A binder for this site on the FHA domain-containing protein of Ceutorhynchus assimilis faced a mixed surface. It had to cover nonpolar side chains spread over strands, loops and a helical segment, while accommodating the charged groups and exposed backbone among them.

Target sequence: MEYQSPAKWSLRQIFTQSIIQLESLAETDVGRSKEAGLYLESAYLSRRHAVFVVDVDGNLMLRDLVTAFGTFVNGIALPSGGNQVLAHGDIVSFGLAHYGEATPPFLKMCFFEMITHDLQCNGRC

Starting binder: SLSPEEQAEIIVDKILKEVEGAKTVREILRIVARRIRKDTDDEEVINIVGKRMMKYATKFNEENQ

Predicted complex (target, then binder):
């Protein structure tokens, strides 16, 4: 089945246009720890904030690691510790808002667009 | 000579026109990011625009669930 390769995923930072490729069949943790697979320098992230998981079917899942400022998909907060399967074009952000306190600076919210790379046959072959 | 607040207001006004046809928060966020990249690299201005537009996007999401 040469047309059924797993999708590959990248993150595109929506302001800088920087692209980060995610490793297939792997977990990539996100956080302000320099040991994170995706290191983000922001006081509004936990040291381990979230995890991206690319499974054998090429699905991308995002899980919040019970964070103070939250993990957001298209502007909607995941439940604390919750997860969501992502689609191409979803925009993920970290540290977007929390109850009754000052909102983090916009640039520290770390917005990424999810991009799948089509490895199946060229479009509609 | 324009203050960051004044610069941000101009950018927000452009964004508000551009998002009139948007049907999703995702579209709004893309428009915000593109307009900011075009109009400024001043971090204070970016954060003011972003804060204003995140309030807009939150209200949009509440009204369009």
């Amino acid at each position: 089945m040469e047309y059924q390769s797993p999708a590959k995923w990248s993150l595109r930072q929506i302001f800088t246009q920087s692209i980060i490729q995610l490793e297939s069949l792997a977990e990539t943790d996100v956080g302000r720890s320099k040991e994170a697979g995706l290191y983000l320098e922001s006081a509004y992230l936990s040291r381990r904030h979230a995890v991206f998981v690319v499974d054998v079917d090429g699905n991308l899942m995002l899980r919040d690691l019970v964070t103070a400022f939250g993990t957001f998909v298209n502007g909607i907060a995941l439940p604390s510790g919750g997860n969501q399967v992502l689609a191409h074009g979803d925009i993920v952000s970290f540290g977007l808002a929390h109850y009754g306190e000052a909102t983090p600076p916009f640039l520290k919210m770390c917005f990424f667009e999810m991009i799948t790379h089509d490895l199946q046959c060229n479009g509609r072959c | 000579s324009l203050s960051p607040e004044e610069q941000a207001e101009i950018i927000v006004d452009k964004i508000l026109k551009e998002v009139e046809g948007a049907k999703t928060v995702r579209e709004i966020l893309r428009i915000v990011a593109r307009r900011i990249r075009k109009d400024t690299d001043d971090e204070e201005v970016i954060n003011i625009v972003g804060k204003r537009m995140m309030k807009y996007a939150t209200k949009f999401n509440e009204e369009n669930q």

The starting binder met the target with its second and third helices. All structures and outcomes below were computed, and none was confirmed by experiment.

## Candidate 1: R26K

With R26K included, the binder was predicted to track the starting design closely. Lysine in helix 2 kept the salt bridge to target D90 and the contact with I91, exchanging G89 for N74. Either positive side chain appeared adequate, and the start remained the running best.

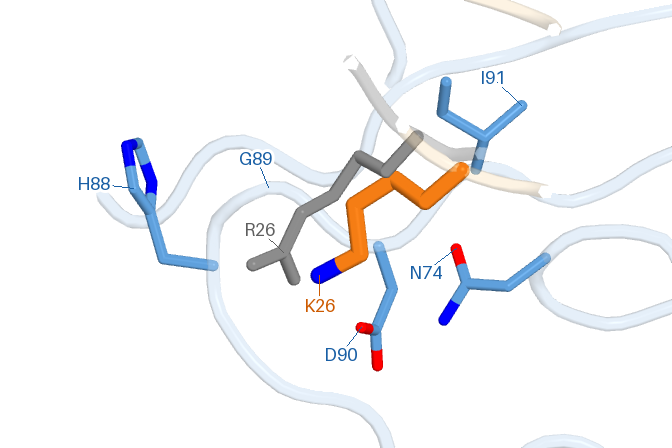
R26K near target N74, G89, D90 and I91, with the old side chain gray, the new one orange and target residues blue. Only one of the repeated predictions is pictured each time, with dashes for its possible hydrogen bonds; the text goes by what most predictions agree on, which may be fewer bonds.

## Candidate 2: A33R

Carrying A33R, the binder was predicted to bind far worse than the running best. Alanine had rested against target I14 and F15, whereas the variant could not be placed reliably. A long, charged side chain probably did not suit this nonpolar patch.

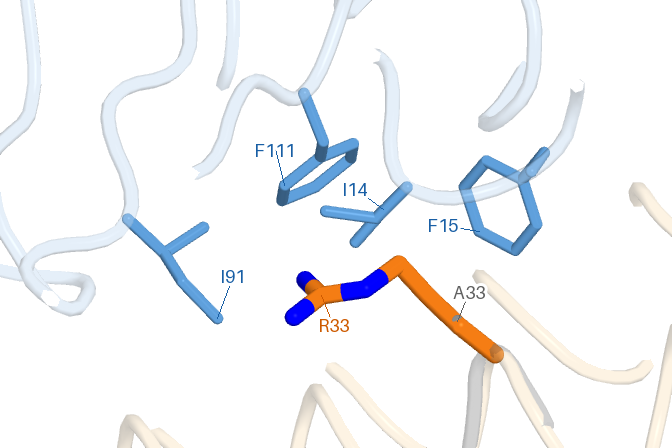
A33R laid onto the earlier pose, with target I14, F15, I91 and F111.

## Candidate 3: R37L

The helix 2 mutation R37L weakened predicted binding. Arginine, despite lying near the like charge of target R12, had hydrogen-bonded to the I14 backbone and leaned on F15 and Q17. Leucine's placement was uncertain, but its side chain could not have supplied that bond.

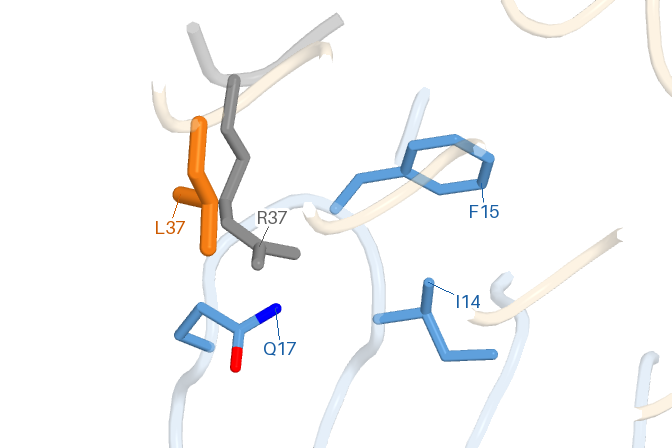
R37L beside target I14, F15 and Q17.

## Candidate 4: G50I

With G50I, the binder was expected to outbind the running best. Glycine in helix 3 had only grazed target F106, while isoleucine nestled against F15, L107, K108 and F111. It probably filled a vacant, largely hydrophobic space, and it was carried forward.

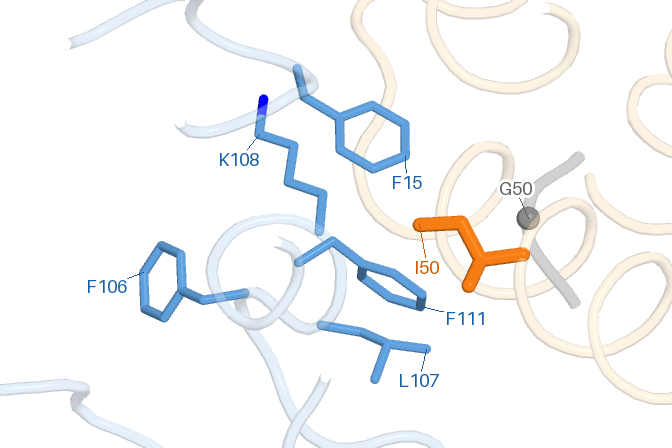
G50I among target F15, F106, L107, K108 and F111.

## Candidate 5: M54E

Carrying M54E, the binder bound far worse in the prediction. Methionine had lain against target L96 and F111, and the variant had no dependable pose. The likely cost was stripping water from a carboxylate among nonpolar neighbors.

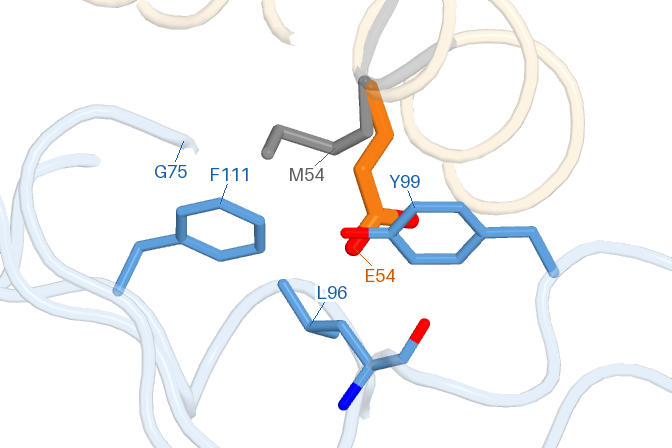
M54E laid onto the earlier pose, with target G75, L96, Y99 and F111.

## Candidate 6: R26K

In the binder containing I50, R26K left predicted binding essentially unchanged. Lysine retained the salt bridge to target D90 and the contact with N74, but no longer touched G89. Charge again seemed to suffice, and the mutation was not adopted.

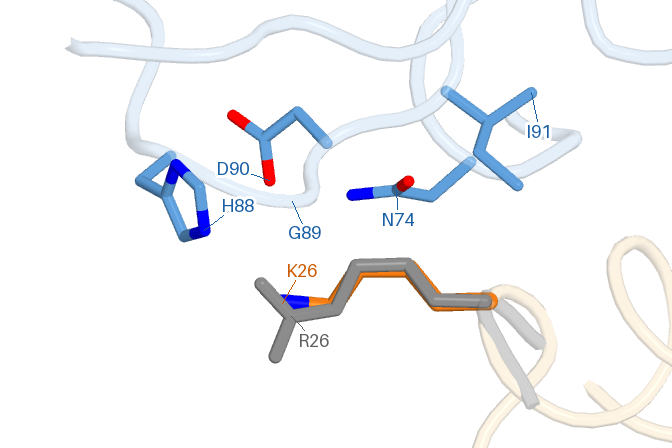
R26K near target N74, G89 and D90.

## Candidate 7: E43F

With E43F, the binder was predicted to underperform the running best by a wide margin. Glutamate in helix 3 had touched target F106, and phenylalanine touched P105 instead. Binder R26 and N61 also lost their contacts with target N74. These modest changes did not readily explain so large a drop.

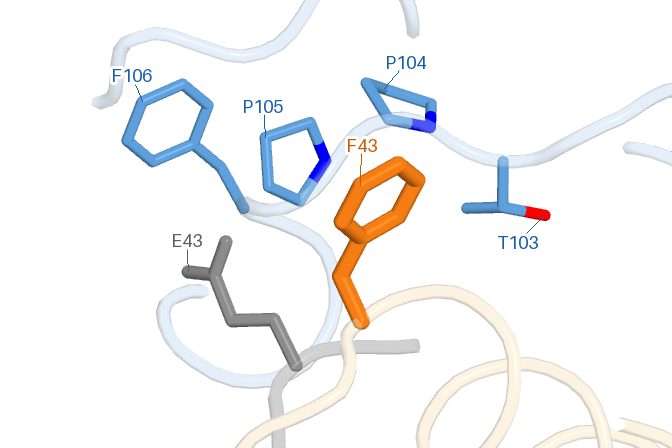
E43F beside the target loop from T103 to F106.

## Candidate 8: R37K

Carrying R37K, the binder was computed to bind worse than the running best. Lysine made no consistent contact with the target, giving up arginine's hydrogen bond to the I14 backbone and its packing on F15. Since leucine had also fallen short, the position apparently depended on arginine's reach and guanidinium group, beyond charge or nonpolar bulk alone.

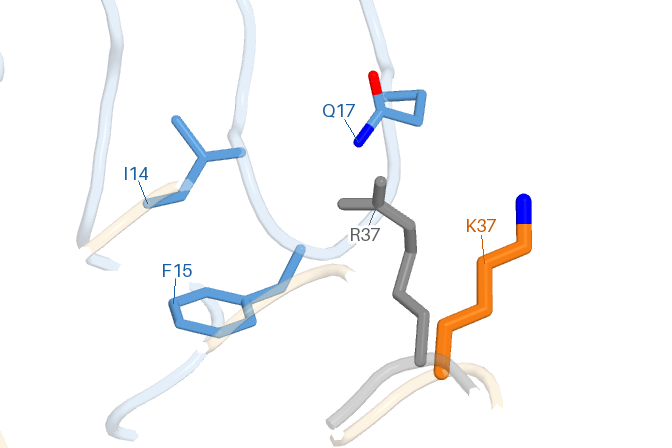
R37K beside target I14, F15 and Q17.

## Candidate 9: A33L+K51M+N61H

Spanning both contact helices, A33L+K51M+N61H strengthened predicted binding. Leucine kept alanine's contacts with target I14 and F15 and extended to I91 and F111. Methionine traded lysine's hydrogen bond to target T103 for packing against L107. Histidine stayed on target I76 but lost asparagine's bond to the N74 backbone. Greater nonpolar coverage plausibly helped, although no single mutation could be credited. All three entered the running best.

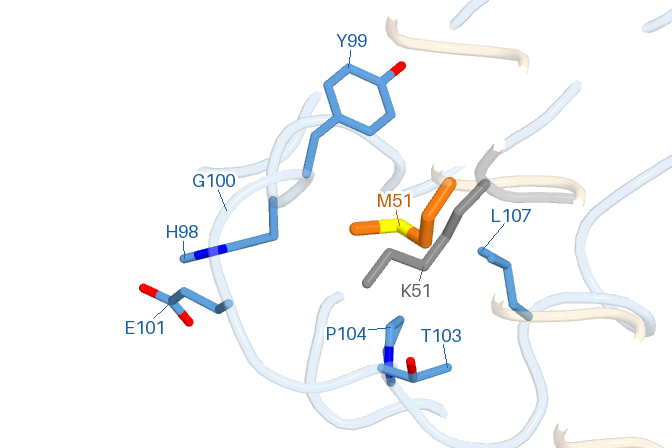
K51M near target Y99, T103, P104 and L107.

## Candidate 10: L29Y

With L29Y, the binder was expected to fall far behind the running best. Leucine in helix 2 had sat against target N74 and I91, and the variant's position was unresolved. Tyrosine's rigid ring may have been too large for this space.

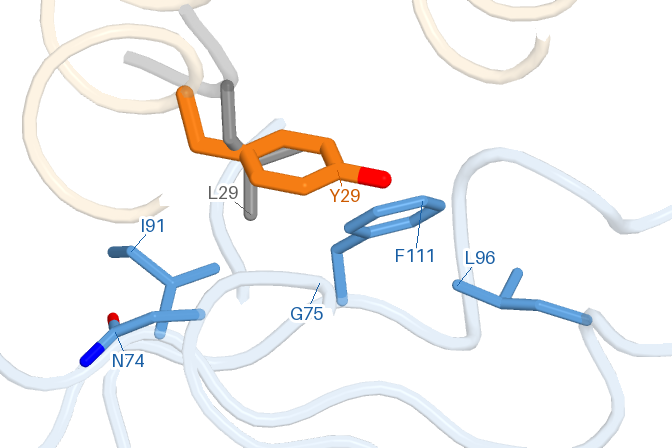
L29Y near target N74, G75, I91 and F111.

## Candidate 11: R26Q+R30F+I50F

Carrying R26Q+R30F+I50F, the binder was predicted to bind far worse, and no reliable complex emerged. Binder R26 and R30 had formed salt bridges with target D90 and E113, respectively, and both had hydrogen-bonded to the G89 backbone. Binder I50 had contacted target L107 and F111. Lost charge pairing, crowding by the new rings, or both could have been responsible.

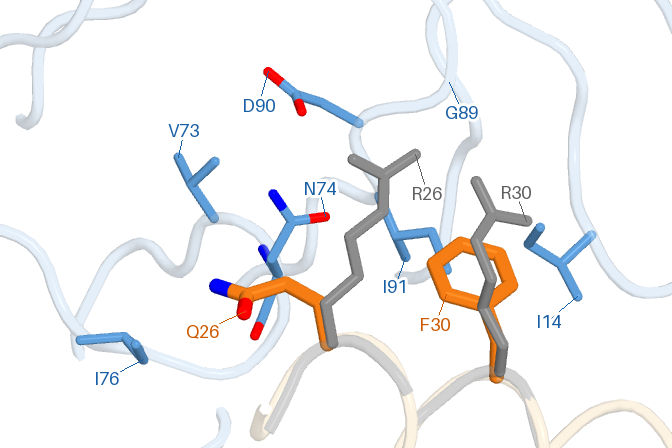
R26Q and R30F laid onto the earlier pose, near target N74, G89, D90 and I91.

## Candidate 12: M54W

The helix 3 mutation M54W weakened modelled binding. Tryptophan kept methionine's contacts with target G75 and L96 and added F72, so lost contacts did not account for the result. Together with M54E, it suggested that the position suited a flexible, nonpolar side chain of moderate size.

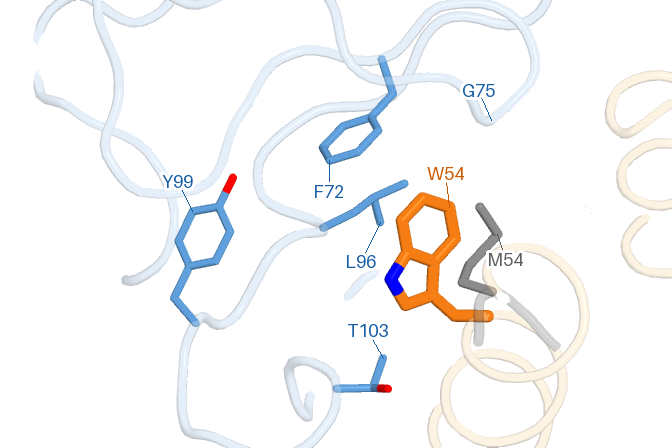
M54W among target F72, G75 and L96.

## Candidate 13: L29F+E43T+K55R

With L29F+E43T+K55R, the binder was predicted to trail the running best by a large margin. Binder L29 had contacted target N74 and I91, binder E43 had skimmed target P105 and F106, and binder K55 had touched target Y99. The variant could not be positioned with confidence. A ring at position 29 was a plausible cause given L29Y, but the other mutations could not be excluded.

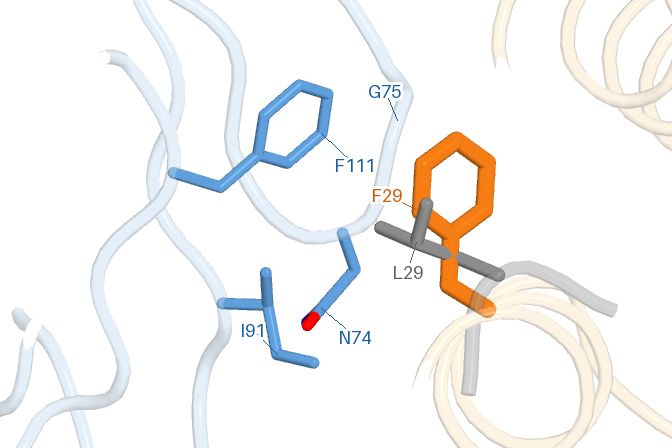
L29F near target N74, G75, I91 and F111.

## Candidate 14: R26K

Carrying R26K on top of L33, M51 and H61, the binder was predicted to bind better than the running best. Lysine kept the contact with target N74 and the salt bridge to D90 but lost the hydrogen bond to the G89 backbone. Elsewhere, binder I50 regained a contact with target F15 that had disappeared in candidate 9. The local contacts did not explain the gain, and the two earlier neutral results suggested that it depended on the surrounding sequence. K26 was carried forward.

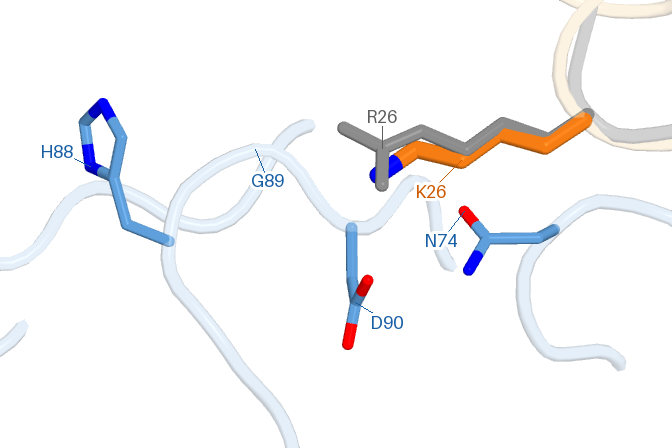
R26K near target N74, H88, G89 and D90.

## Candidate 15: V25S

The helix 2 mutation V25S weakened predicted binding. Valine had covered target G75 and I76. Serine kept I76 and hydrogen-bonded to the N74 backbone, while binder I50 lost touch with target F15. The new bond apparently did not compensate for the reduced nonpolar contact.

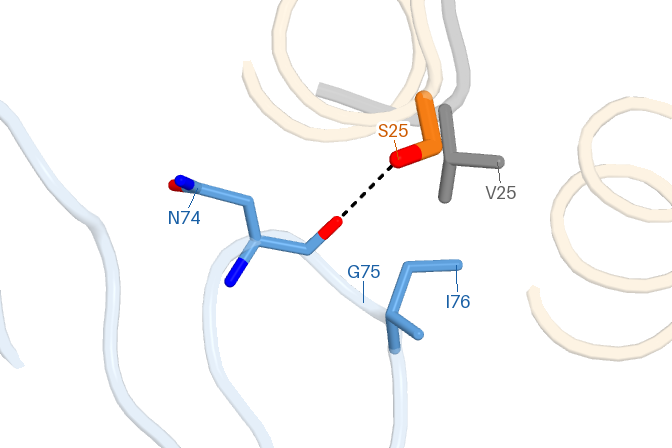
V25S beside target N74, G75 and I76.

## Candidate 16: N47H

With N47H, the binder was expected to underperform the running best. Histidine in helix 3 still touched target T103 and L107 but lacked asparagine's hydrogen bonds to the P104 and K108 backbone. Binder I50 again lost its contact with target F15. The ring was probably less able than a compact polar group to engage this stretch of backbone.

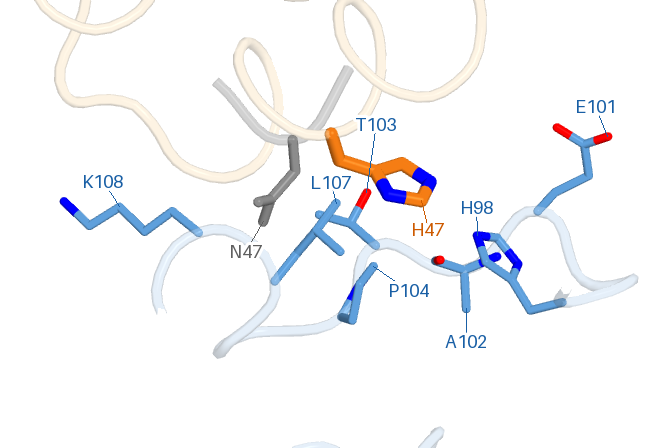
N47H near target T103, P104, L107 and K108.

## Candidate 17: E43D+N47D+A57I

Carrying E43D+N47D+A57I, the binder was predicted to bind much like the running best. Binder D43 packed against target F106 and formed a salt bridge with K108, both of which glutamate had only brushed. Binder D47 hydrogen-bonded to the target backbone at F106 and L107 instead of P104 and K108. Binder I57 reached target G75, where alanine had made no lasting contact. Meanwhile, binder V25, R30 and I50 lost contacts with target G75, I91 and F15, respectively. Gains and losses may have cancelled, and the mutations were not adopted.

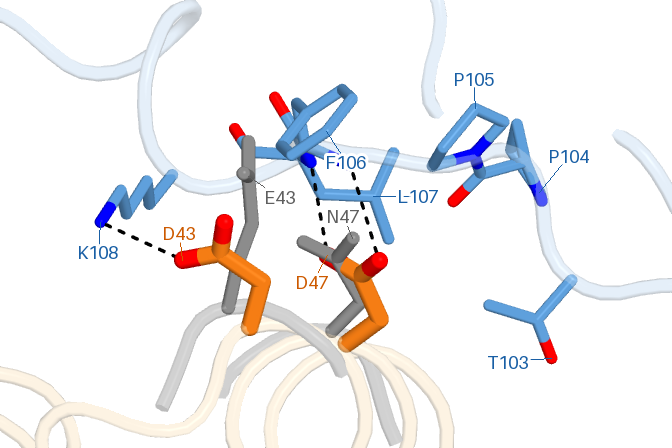
N47D and E43D beside the target segment from T103 to K108.

## Final design and site preferences

Candidate 14 was the best overall, combining R26K+A33L+G50I+K51M+N61H. It had a confidently modelled interface and was predicted to bind far better than the start.

Final binder: SLSPEEQAEIIVDKILKEVEGAKTVKEILRIVLRRIRKDTDDEEVINIVIMRMMKYATKFHEENQ

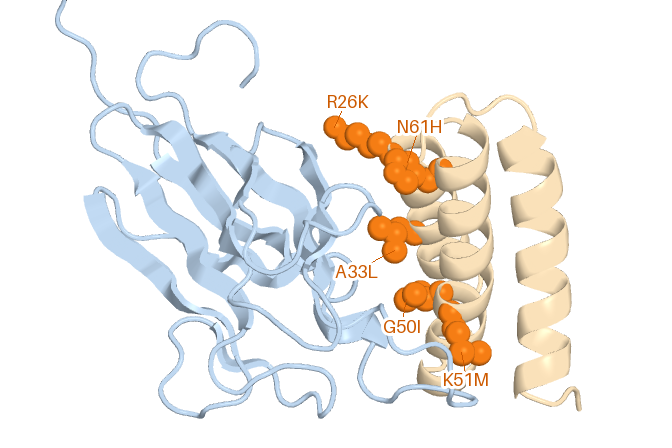
The final complex, with the target pale blue, the binder pale orange and side chains that differ from the start as orange spheres.

The predictions favored a central set of medium-sized nonpolar side chains. Binder I50 covered target F15, L107 and F111, and binder L33, tested only in combination, covered target I14, F15, I91 and F111. Beside them, binder V25, L29 and M54 lay against target I76, I91 and L96, respectively.

Around this core, the predictions favored specific polar partners: a positive residue at binder position 26 for target D90, arginine at 37 for the target I14 backbone, and a compact hydrogen-bonding residue at 47 for the target backbone from P104 to K108. Binder R30 paired with target E113, although it was never varied alone.

The changes to avoid, by these predictions, were arginine at binder position 33, glutamate at 54, serine at 25, leucine or lysine at 37, and aromatic rings at 29, 43, 47 or 54.